# Side-chain swaps in a minibinder against a cyclic nucleotide-binding domain

The target was a bacterial cyclic nucleotide-binding domain-containing protein.

Target sequence: MRNQDLFNQLEENRSFAAGQTIFQEGEPGDNLYIVMEGEVDILMGGGHILETVGAGGILGELALVDDKPRSATATARTDCVLAPVSRTHFLALVRLTPSFAIQVMRVMAERLRRTTNQLRD

Starting binder: SKFKMEKKKLKKVVEELEKAIDELEEKVENGEVDPDEIIELFEKLLEFEKKVKLLKKKEKRRKQ

In silico complex, binder last:
């Protein structure tokens, strides 16, 4: 079974125009997104950009571990194409394509390294 | 200072998580990984990410 075919067949990609809100802080959510094309701004309350996520990046991943509302707002900086990945889809990917799951975790760790380095001394 | 010491601790945790990812990746390449090991590390990454995001939010002094 090819990894890309399983991934693409389970959930359809979503397109967002520049300026469009992908999800808002406080909103319920049960999936993460992978950025296929374009750039997405992650905003904390007050409209400050915490991070900009480009192709190959992920956002909204906390939805996979708890039922809490979205912790930030995601807004398309450019026209974007995003792939939604639910918890069920992610668990299937772990079993069928563990190397992809490793890649997702690598992206998360790289983001954590950058965010931790940006904290004030 | 206390904040500088906290940043050092956070950087150390990131290094430990990166090493754990490296170890799992090696197991995956050898066909030796248990999927539960991947899920457990993923959950640790998410829990740590929550902590870092809270610290970042406090640093920015965000309104609701």

All structures and binding outcomes here were computed, not measured.

## Design 1: V14I/E25D

Binder Val14 lay against target Leu112 and Arg113, while Glu25 touched target Ile102 and formed a salt bridge with Arg106. In silico, V14I/E25D left affinity about the same, so the starting binder remained the parent, the basis for further swaps. Ile14 additionally reached target Thr116, and Asp25 kept both contacts, suggesting that a shorter acid sufficed.

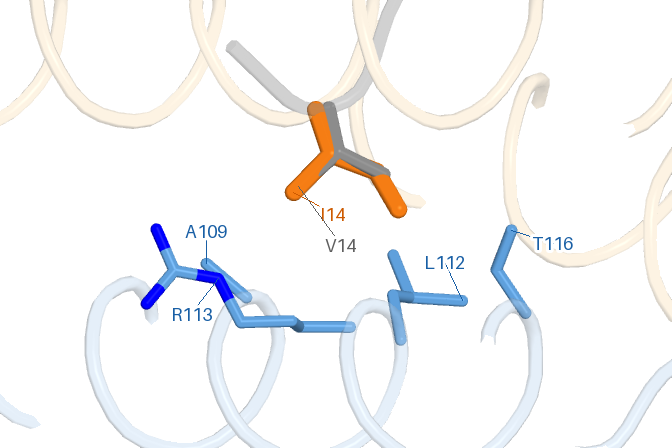
V14I beside target Ala109, Leu112, Arg113 and Thr116, with the old side chain gray, the new one orange and target residues blue. These views use one predicted model apiece and draw its polar contacts as dashes; the text follows the consensus of the predictions, so the two can differ.

## Design 2: F3M/R62Q

Binder Phe3 rested on target Arg120 and Asp121; Arg62 had no lasting partner. The F3M/R62Q variant was expected to bind about as tightly as the parent and was not kept. Met3 only grazed those residues and Gln62 stayed free, so the ring probably contributed little.

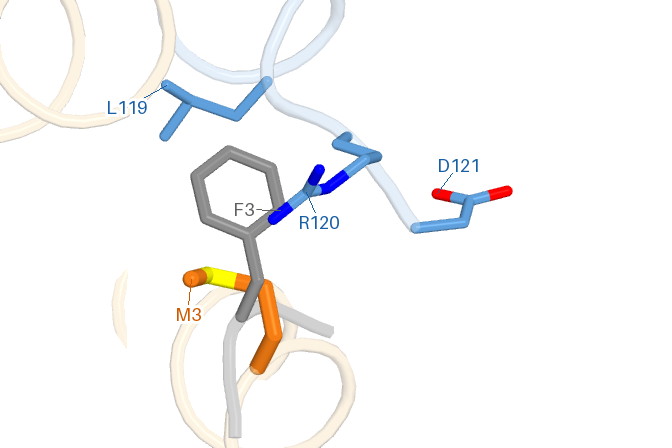
F3M beside target Leu119, Arg120 and Asp121.

## Design 3: K11T/E25W/I39P/K63H

Binder Lys11 touched target Thr116 and Asn117, Glu25 paired with target Arg106, Ile39 met target Leu91 and Val94, and Lys63 was unengaged. These swaps rendered the modelled binder less potent and were discarded. Trp25 spread across target Ser99, Ile102 and Arg106 without a salt bridge, Thr11 and Pro39 shed contacts, and His63 reached target Arg120 and Asp121. Lost charge pairing or a proline within a helix may have been responsible.

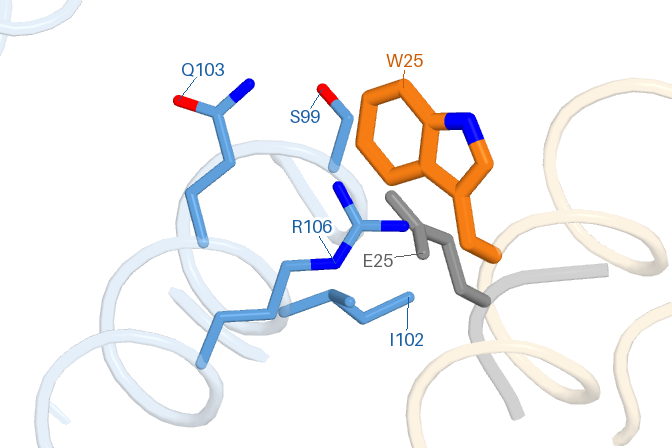
E25W beside target Ser99, Ile102, Gln103 and Arg106.

## Design 4: L46V/K53H

Binder Leu46 contacted target Glu61, Val65 and Met108, while Lys53 sat near the similarly charged target Arg111. In silico, L46V/K53H raised affinity, and this design became the parent. Val46 settled against target Leu62 and Val65, and His53 against target Leu50. Relief of repulsion plausibly helped, although the smaller valine may also have fitted better.

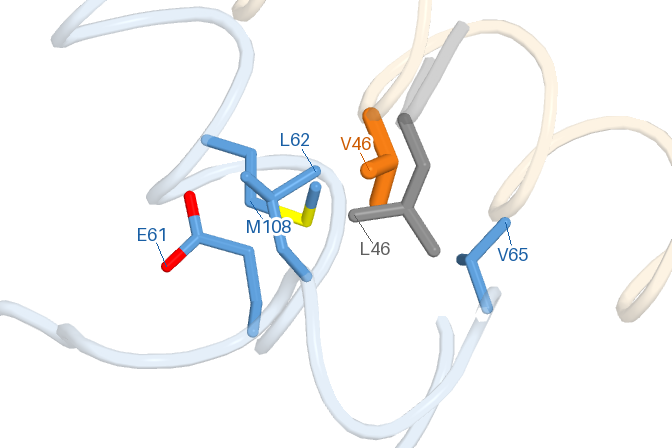
L46V beside target Glu61, Leu62, Val65 and Met108.

## Design 5: I21L/E25L/E47K/E49M

Binder Ile21 and Glu25 both engaged target Arg106, Glu47 brushed target Val65, and Glu49 paired with target Arg111 close to Glu61. The variant was expected to bind more weakly than the parent and was dropped. Leu21 kept its predecessor's contacts and Lys47 found no partner. Leu25 and Met49 still packed against the target, but their inability to form salt bridges with its arginines may explain the decline.

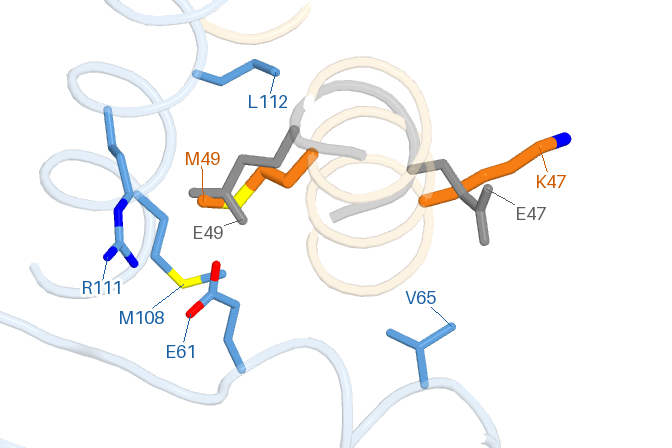
E49M/E47K beside target Glu61, Val65, Met108, Arg111 and Leu112.

## Design 6: E47L/E49Q/K50E/K57Y

Binder Glu49 and Lys50 lay near like charges, target Glu61 and Lys68 respectively. Binder Glu47 skimmed target Val65, and Lys57 touched target Met44. The swaps rendered the binder more potent by prediction, and all four were carried forward.

Gln49 hydrogen-bonded to target Thr115, and Glu50 to target Ser71. Leu47 leaned on target Val65, while Tyr57 covered target Met44, Gly45 and His48. Trading repulsion for hydrogen bonds and broader packing probably outweighed the lost salt bridge to target Arg111, but no swap could be credited individually.

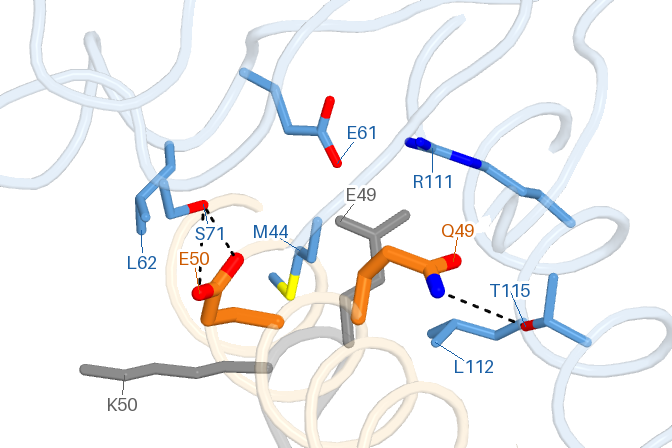
E49Q/K50E beside target Glu61, Leu62, Ser71, Arg111 and Thr115.

## Design 7: L17H/E25I/F42T/F48P

Binder Phe42 nestled among target Leu64, Phe90, Met105 and Met108. Binder Phe48 and, marginally, Leu17 touched target Leu112; Glu25 held target Arg106. Computed affinity fell, and the parent stood. Thr42 missed target Leu64, His17 was unengaged, and target Arg106 lost its bridges to binder positions 22 and 25. These losses likely mattered, and Pro48, though still in contact, may have strained its helix.

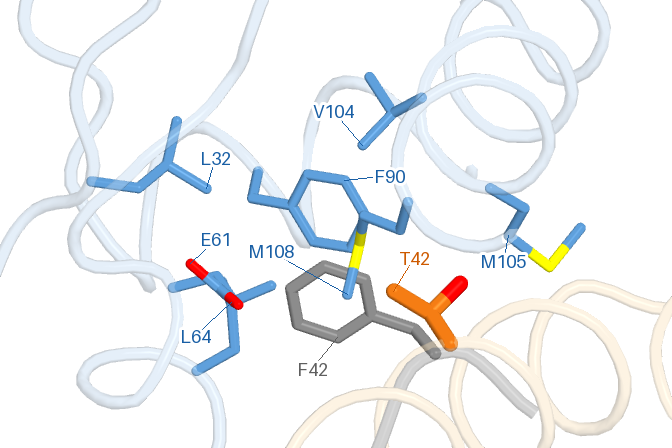
F42T beside target Leu64, Phe90, Met105 and Met108.

## Design 8: F42I/L45M

Binder Phe42 occupied that nonpolar patch, with Leu45 alongside on target Met105, Met108 and Ala109. F42I/L45M was expected to bind about as tightly as the parent, which was retained. Ile42 gave up target Leu64, while Met45 added target Leu112. An aromatic ring thus seemed dispensable at position 42, at least alongside Met45.

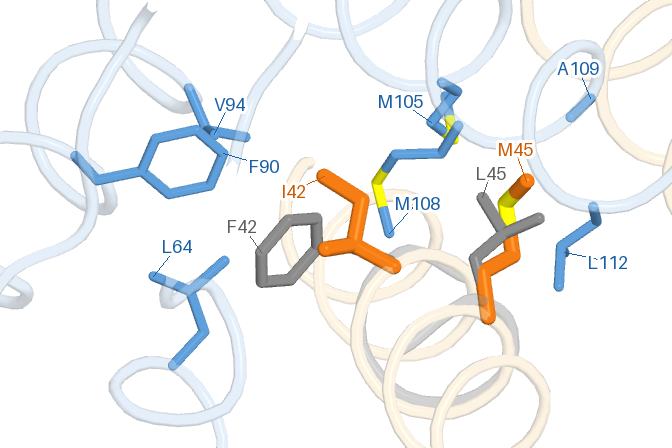
F42I/L45M beside target Leu64, Phe90, Met105, Met108, Ala109 and Leu112.

## Design 9: E15F/I21A/E25D/P35G

Binder Glu15 grazed target Arg113, Ile21 covered target Met105 and Arg106, Glu25 paired with the latter, and Pro35 met target Arg95. The swaps rendered the modelled binder less potent and were set aside. Phe15 made no lasting contact, and Ala21 and Gly35 scarcely reached the target. Because Asp25 kept its bridge and had been tolerated earlier, lost packing at positions 21 and 35 was the likelier cause.

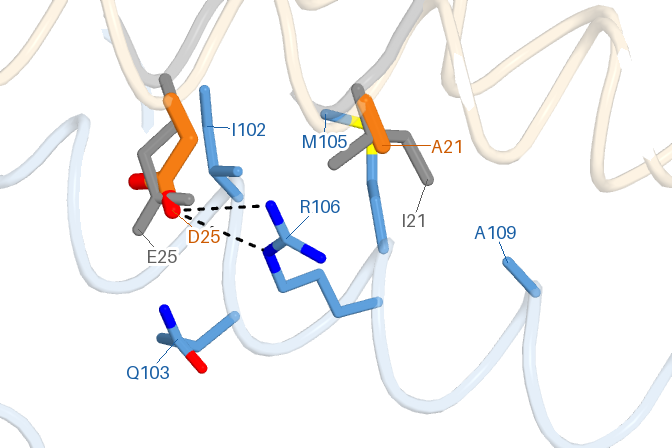
E25D/I21A beside target Ile102, Met105 and Arg106.

## Design 10: E25D/V46I/Y57L/E59D

Binder Glu25 paired with target Arg106, Val46 sat by target Leu62 and Val65, Tyr57 by target Met44 and His48, and Glu59 by target Leu119 and Arg120. In silico, affinity was essentially unaltered, and the parent stayed. Asp25 and Leu57 preserved the old contacts, Ile46 exchanged target Met108 for Leu64, and Asp59 gained a salt bridge to target Arg120. Packing lost elsewhere may have offset any gain.

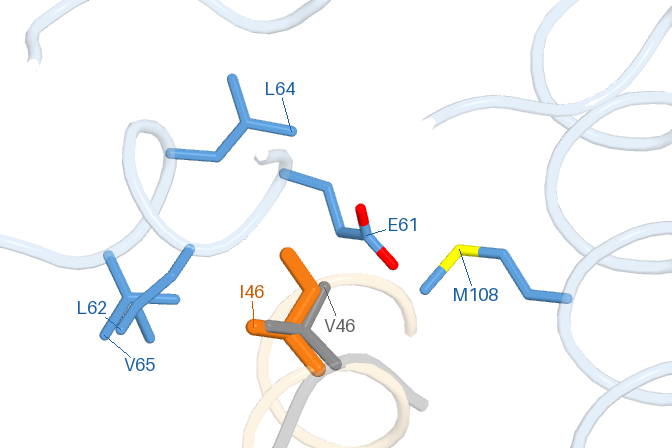
V46I beside target Glu61, Leu62, Leu64, Val65 and Met108.

## Design 11: D22T/F42Y/E43Q/K56G

Binder Asp22 paired with target Arg106, Phe42 filled the nonpolar patch, and Glu43 touched target Val65. Binder Lys56 hydrogen-bonded to the target's Gln118 and Leu50 backbone. The variant was expected to bind more weakly than the parent and was not adopted. Thr22 offered a hydrogen bond in place of the bridge, and Gly56 lost the lysine's bonds, both plausible costs. Gln43 kept its contact, while Tyr42 added target Val104 but brought a hydroxyl into nonpolar surroundings.

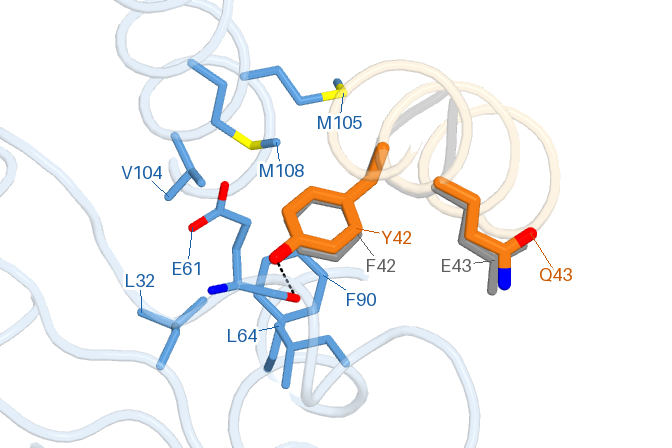
F42Y/E43Q beside target Leu64, Phe90, Val104, Met105 and Met108.

## Design 12: K4F/F48L/E50Y/E59D

Binder Lys4 brushed target Asp121, Phe48 met target Leu112, Glu50 bonded to target Ser71, and Glu59 to the backbone of target Arg120. The swaps left predicted potency about level and were not kept. Phe4 and Leu48 behaved like their predecessors. Tyr50 and Asp59 lost the hydrogen bonds, perhaps balanced by the tyrosine's spread over target Met44, Leu62 and Ser71.

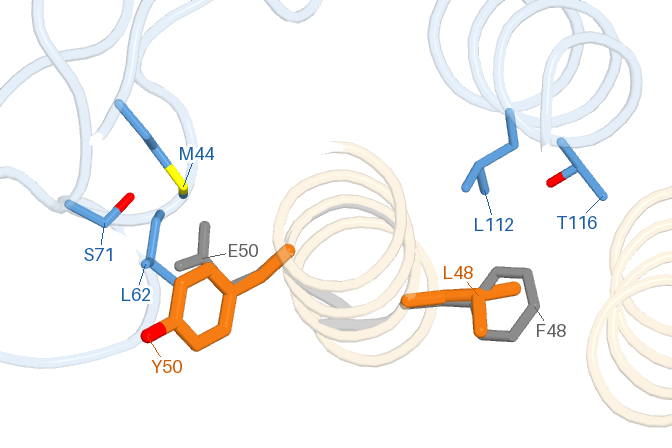
E50Y/F48L beside target Met44, Leu62, Ser71 and Leu112.

## Design 13: V14D/E25I/V28W/F42M

Binder Val14 lay on target Leu112 and Arg113, Glu25 held target Arg106, Val28 touched target Pro98, Ser99 and Ile102, and Phe42 occupied the nonpolar patch. In silico, affinity dropped sharply, and the parent remained. Asp14 nearly lost contact and Ile25 could form no bridge. Trp28 kept the same partners, while Met42 shifted from target Leu64 and Met108 toward Val94 and Val104. Putting a charge at a packing position while removing a paired one was probably costly.

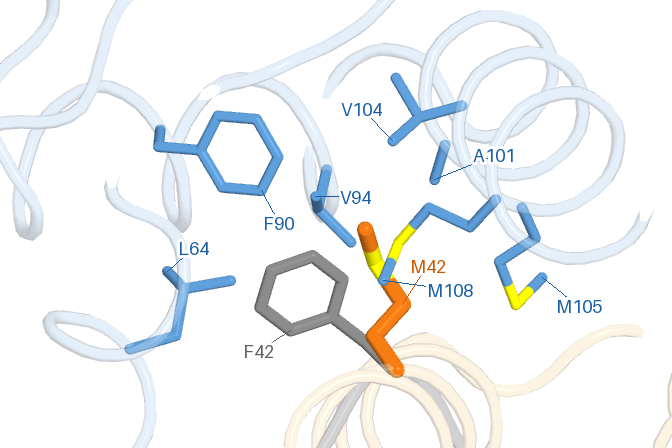
F42M beside target Leu64, Phe90, Val94, Val104, Met105 and Met108.

## Design 14: E25D/L54K

Binder Glu25 engaged target Ile102 and Arg106, and Leu54 rested on target Met44. E25D/L54K was expected to bind about as tightly as the parent and did not replace it. Asp25 again preserved the salt bridge. Lys54 only skimmed target Met44, suggesting that this contact mattered little.

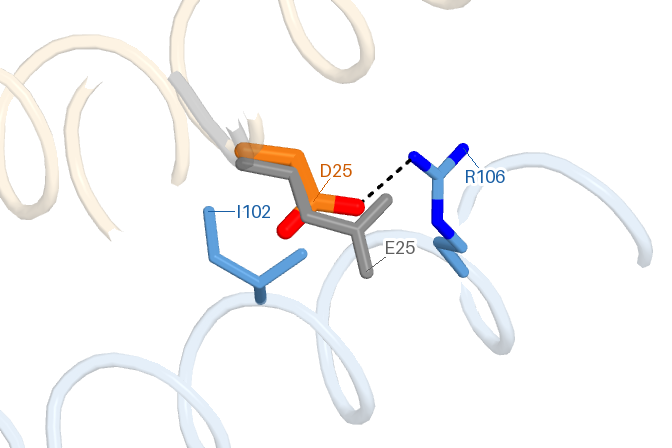
E25D beside target Ile102 and Arg106.

## Design 15: K7I/L45Y

Binder Lys7 hydrogen-bonded to the target backbone at Asn117 and Leu119 and paired with Asp121. Binder Leu45 lay on target Met105, Met108 and Ala109. K7I/L45Y rendered the modelled binder far less potent and was discarded. Ile7 retained only packing against target Leu119, and Tyr45 exchanged target Met105 for Leu112. Losing the lysine's polar network, adding the bulky ring, or both could explain the fall.

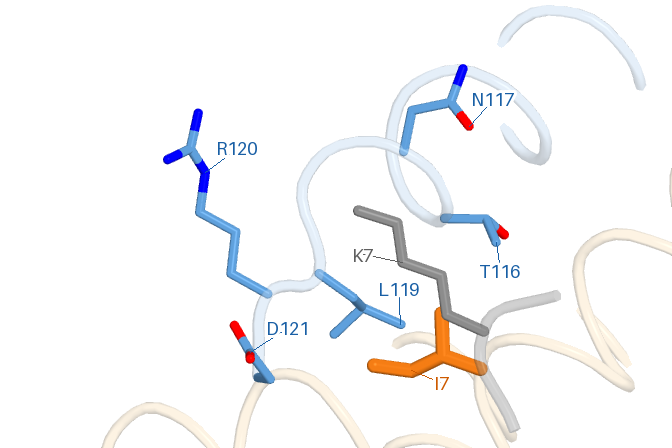
K7I beside target Asn117, Leu119 and Asp121.

## Design 16: L10F/E15D

Binder Leu10 made glancing contact with target Thr116 and Leu119, as binder Glu15 did with target Arg113. In silico, L10F/E15D did not appreciably alter affinity, and the parent stood. Phe10 settled on target Leu119 and Asp15 formed a salt bridge with target Arg113; the contacts did not explain the absence of a gain.

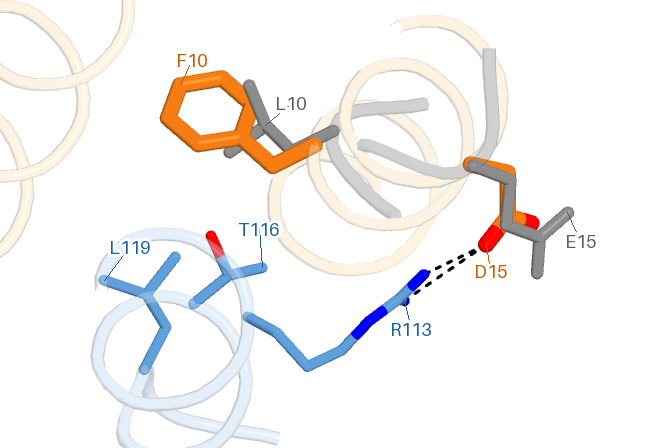
L10F/E15D beside target Arg113, Thr116 and Leu119.

## What the target wanted from a binder

The best overall was design 6, carrying L46V/E47L/E49Q/K50E/K53H/K57Y. It was predicted to bind far better than the starting binder, with a confidently modelled interface.

Final sequence: SKFKMEKKKLKKVVEELEKAIDELEEKVENGEVDPDEIIELFEKLVLFQEKVHLLKYKEKRRKQ

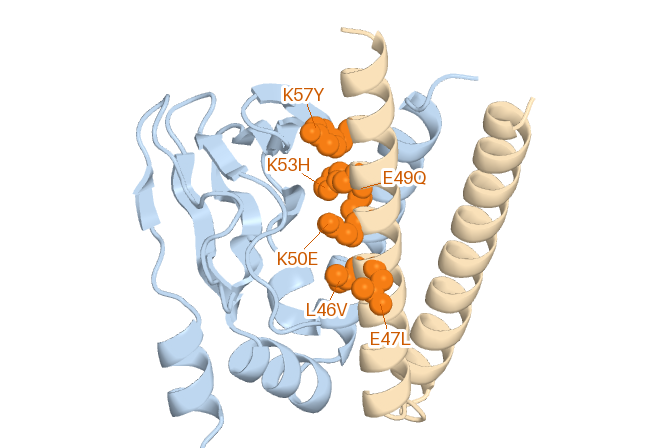
The whole final complex, with the target pale blue, the binder pale orange and side chains that differ from the start as orange spheres.

The predictions favored a nonpolar binder face at positions 14, 21, 42, 45 and 46, covering target Met105, Met108, Leu112 and the neighboring Leu62 to Val65 stretch. Around it they favored Lys7 against the target's tail, Lys56 by target Leu50 and Gln118, and acids at binder positions 22 and 25 facing target Arg106, with either Asp or Glu serving at 25.

Predicted gains came with removing like-charge encounters at binder positions 49, 50 and 53, together with Val46 and hydrophobic packing at 47 and 57. The predictions argued against uncharged residues at 25, a charge at 14, very small residues at 21, 35 or 56, hydroxyl-bearing residues at 42 or 45, and new prolines within helices. Since every swap came with others, each of these preferences remained an inference.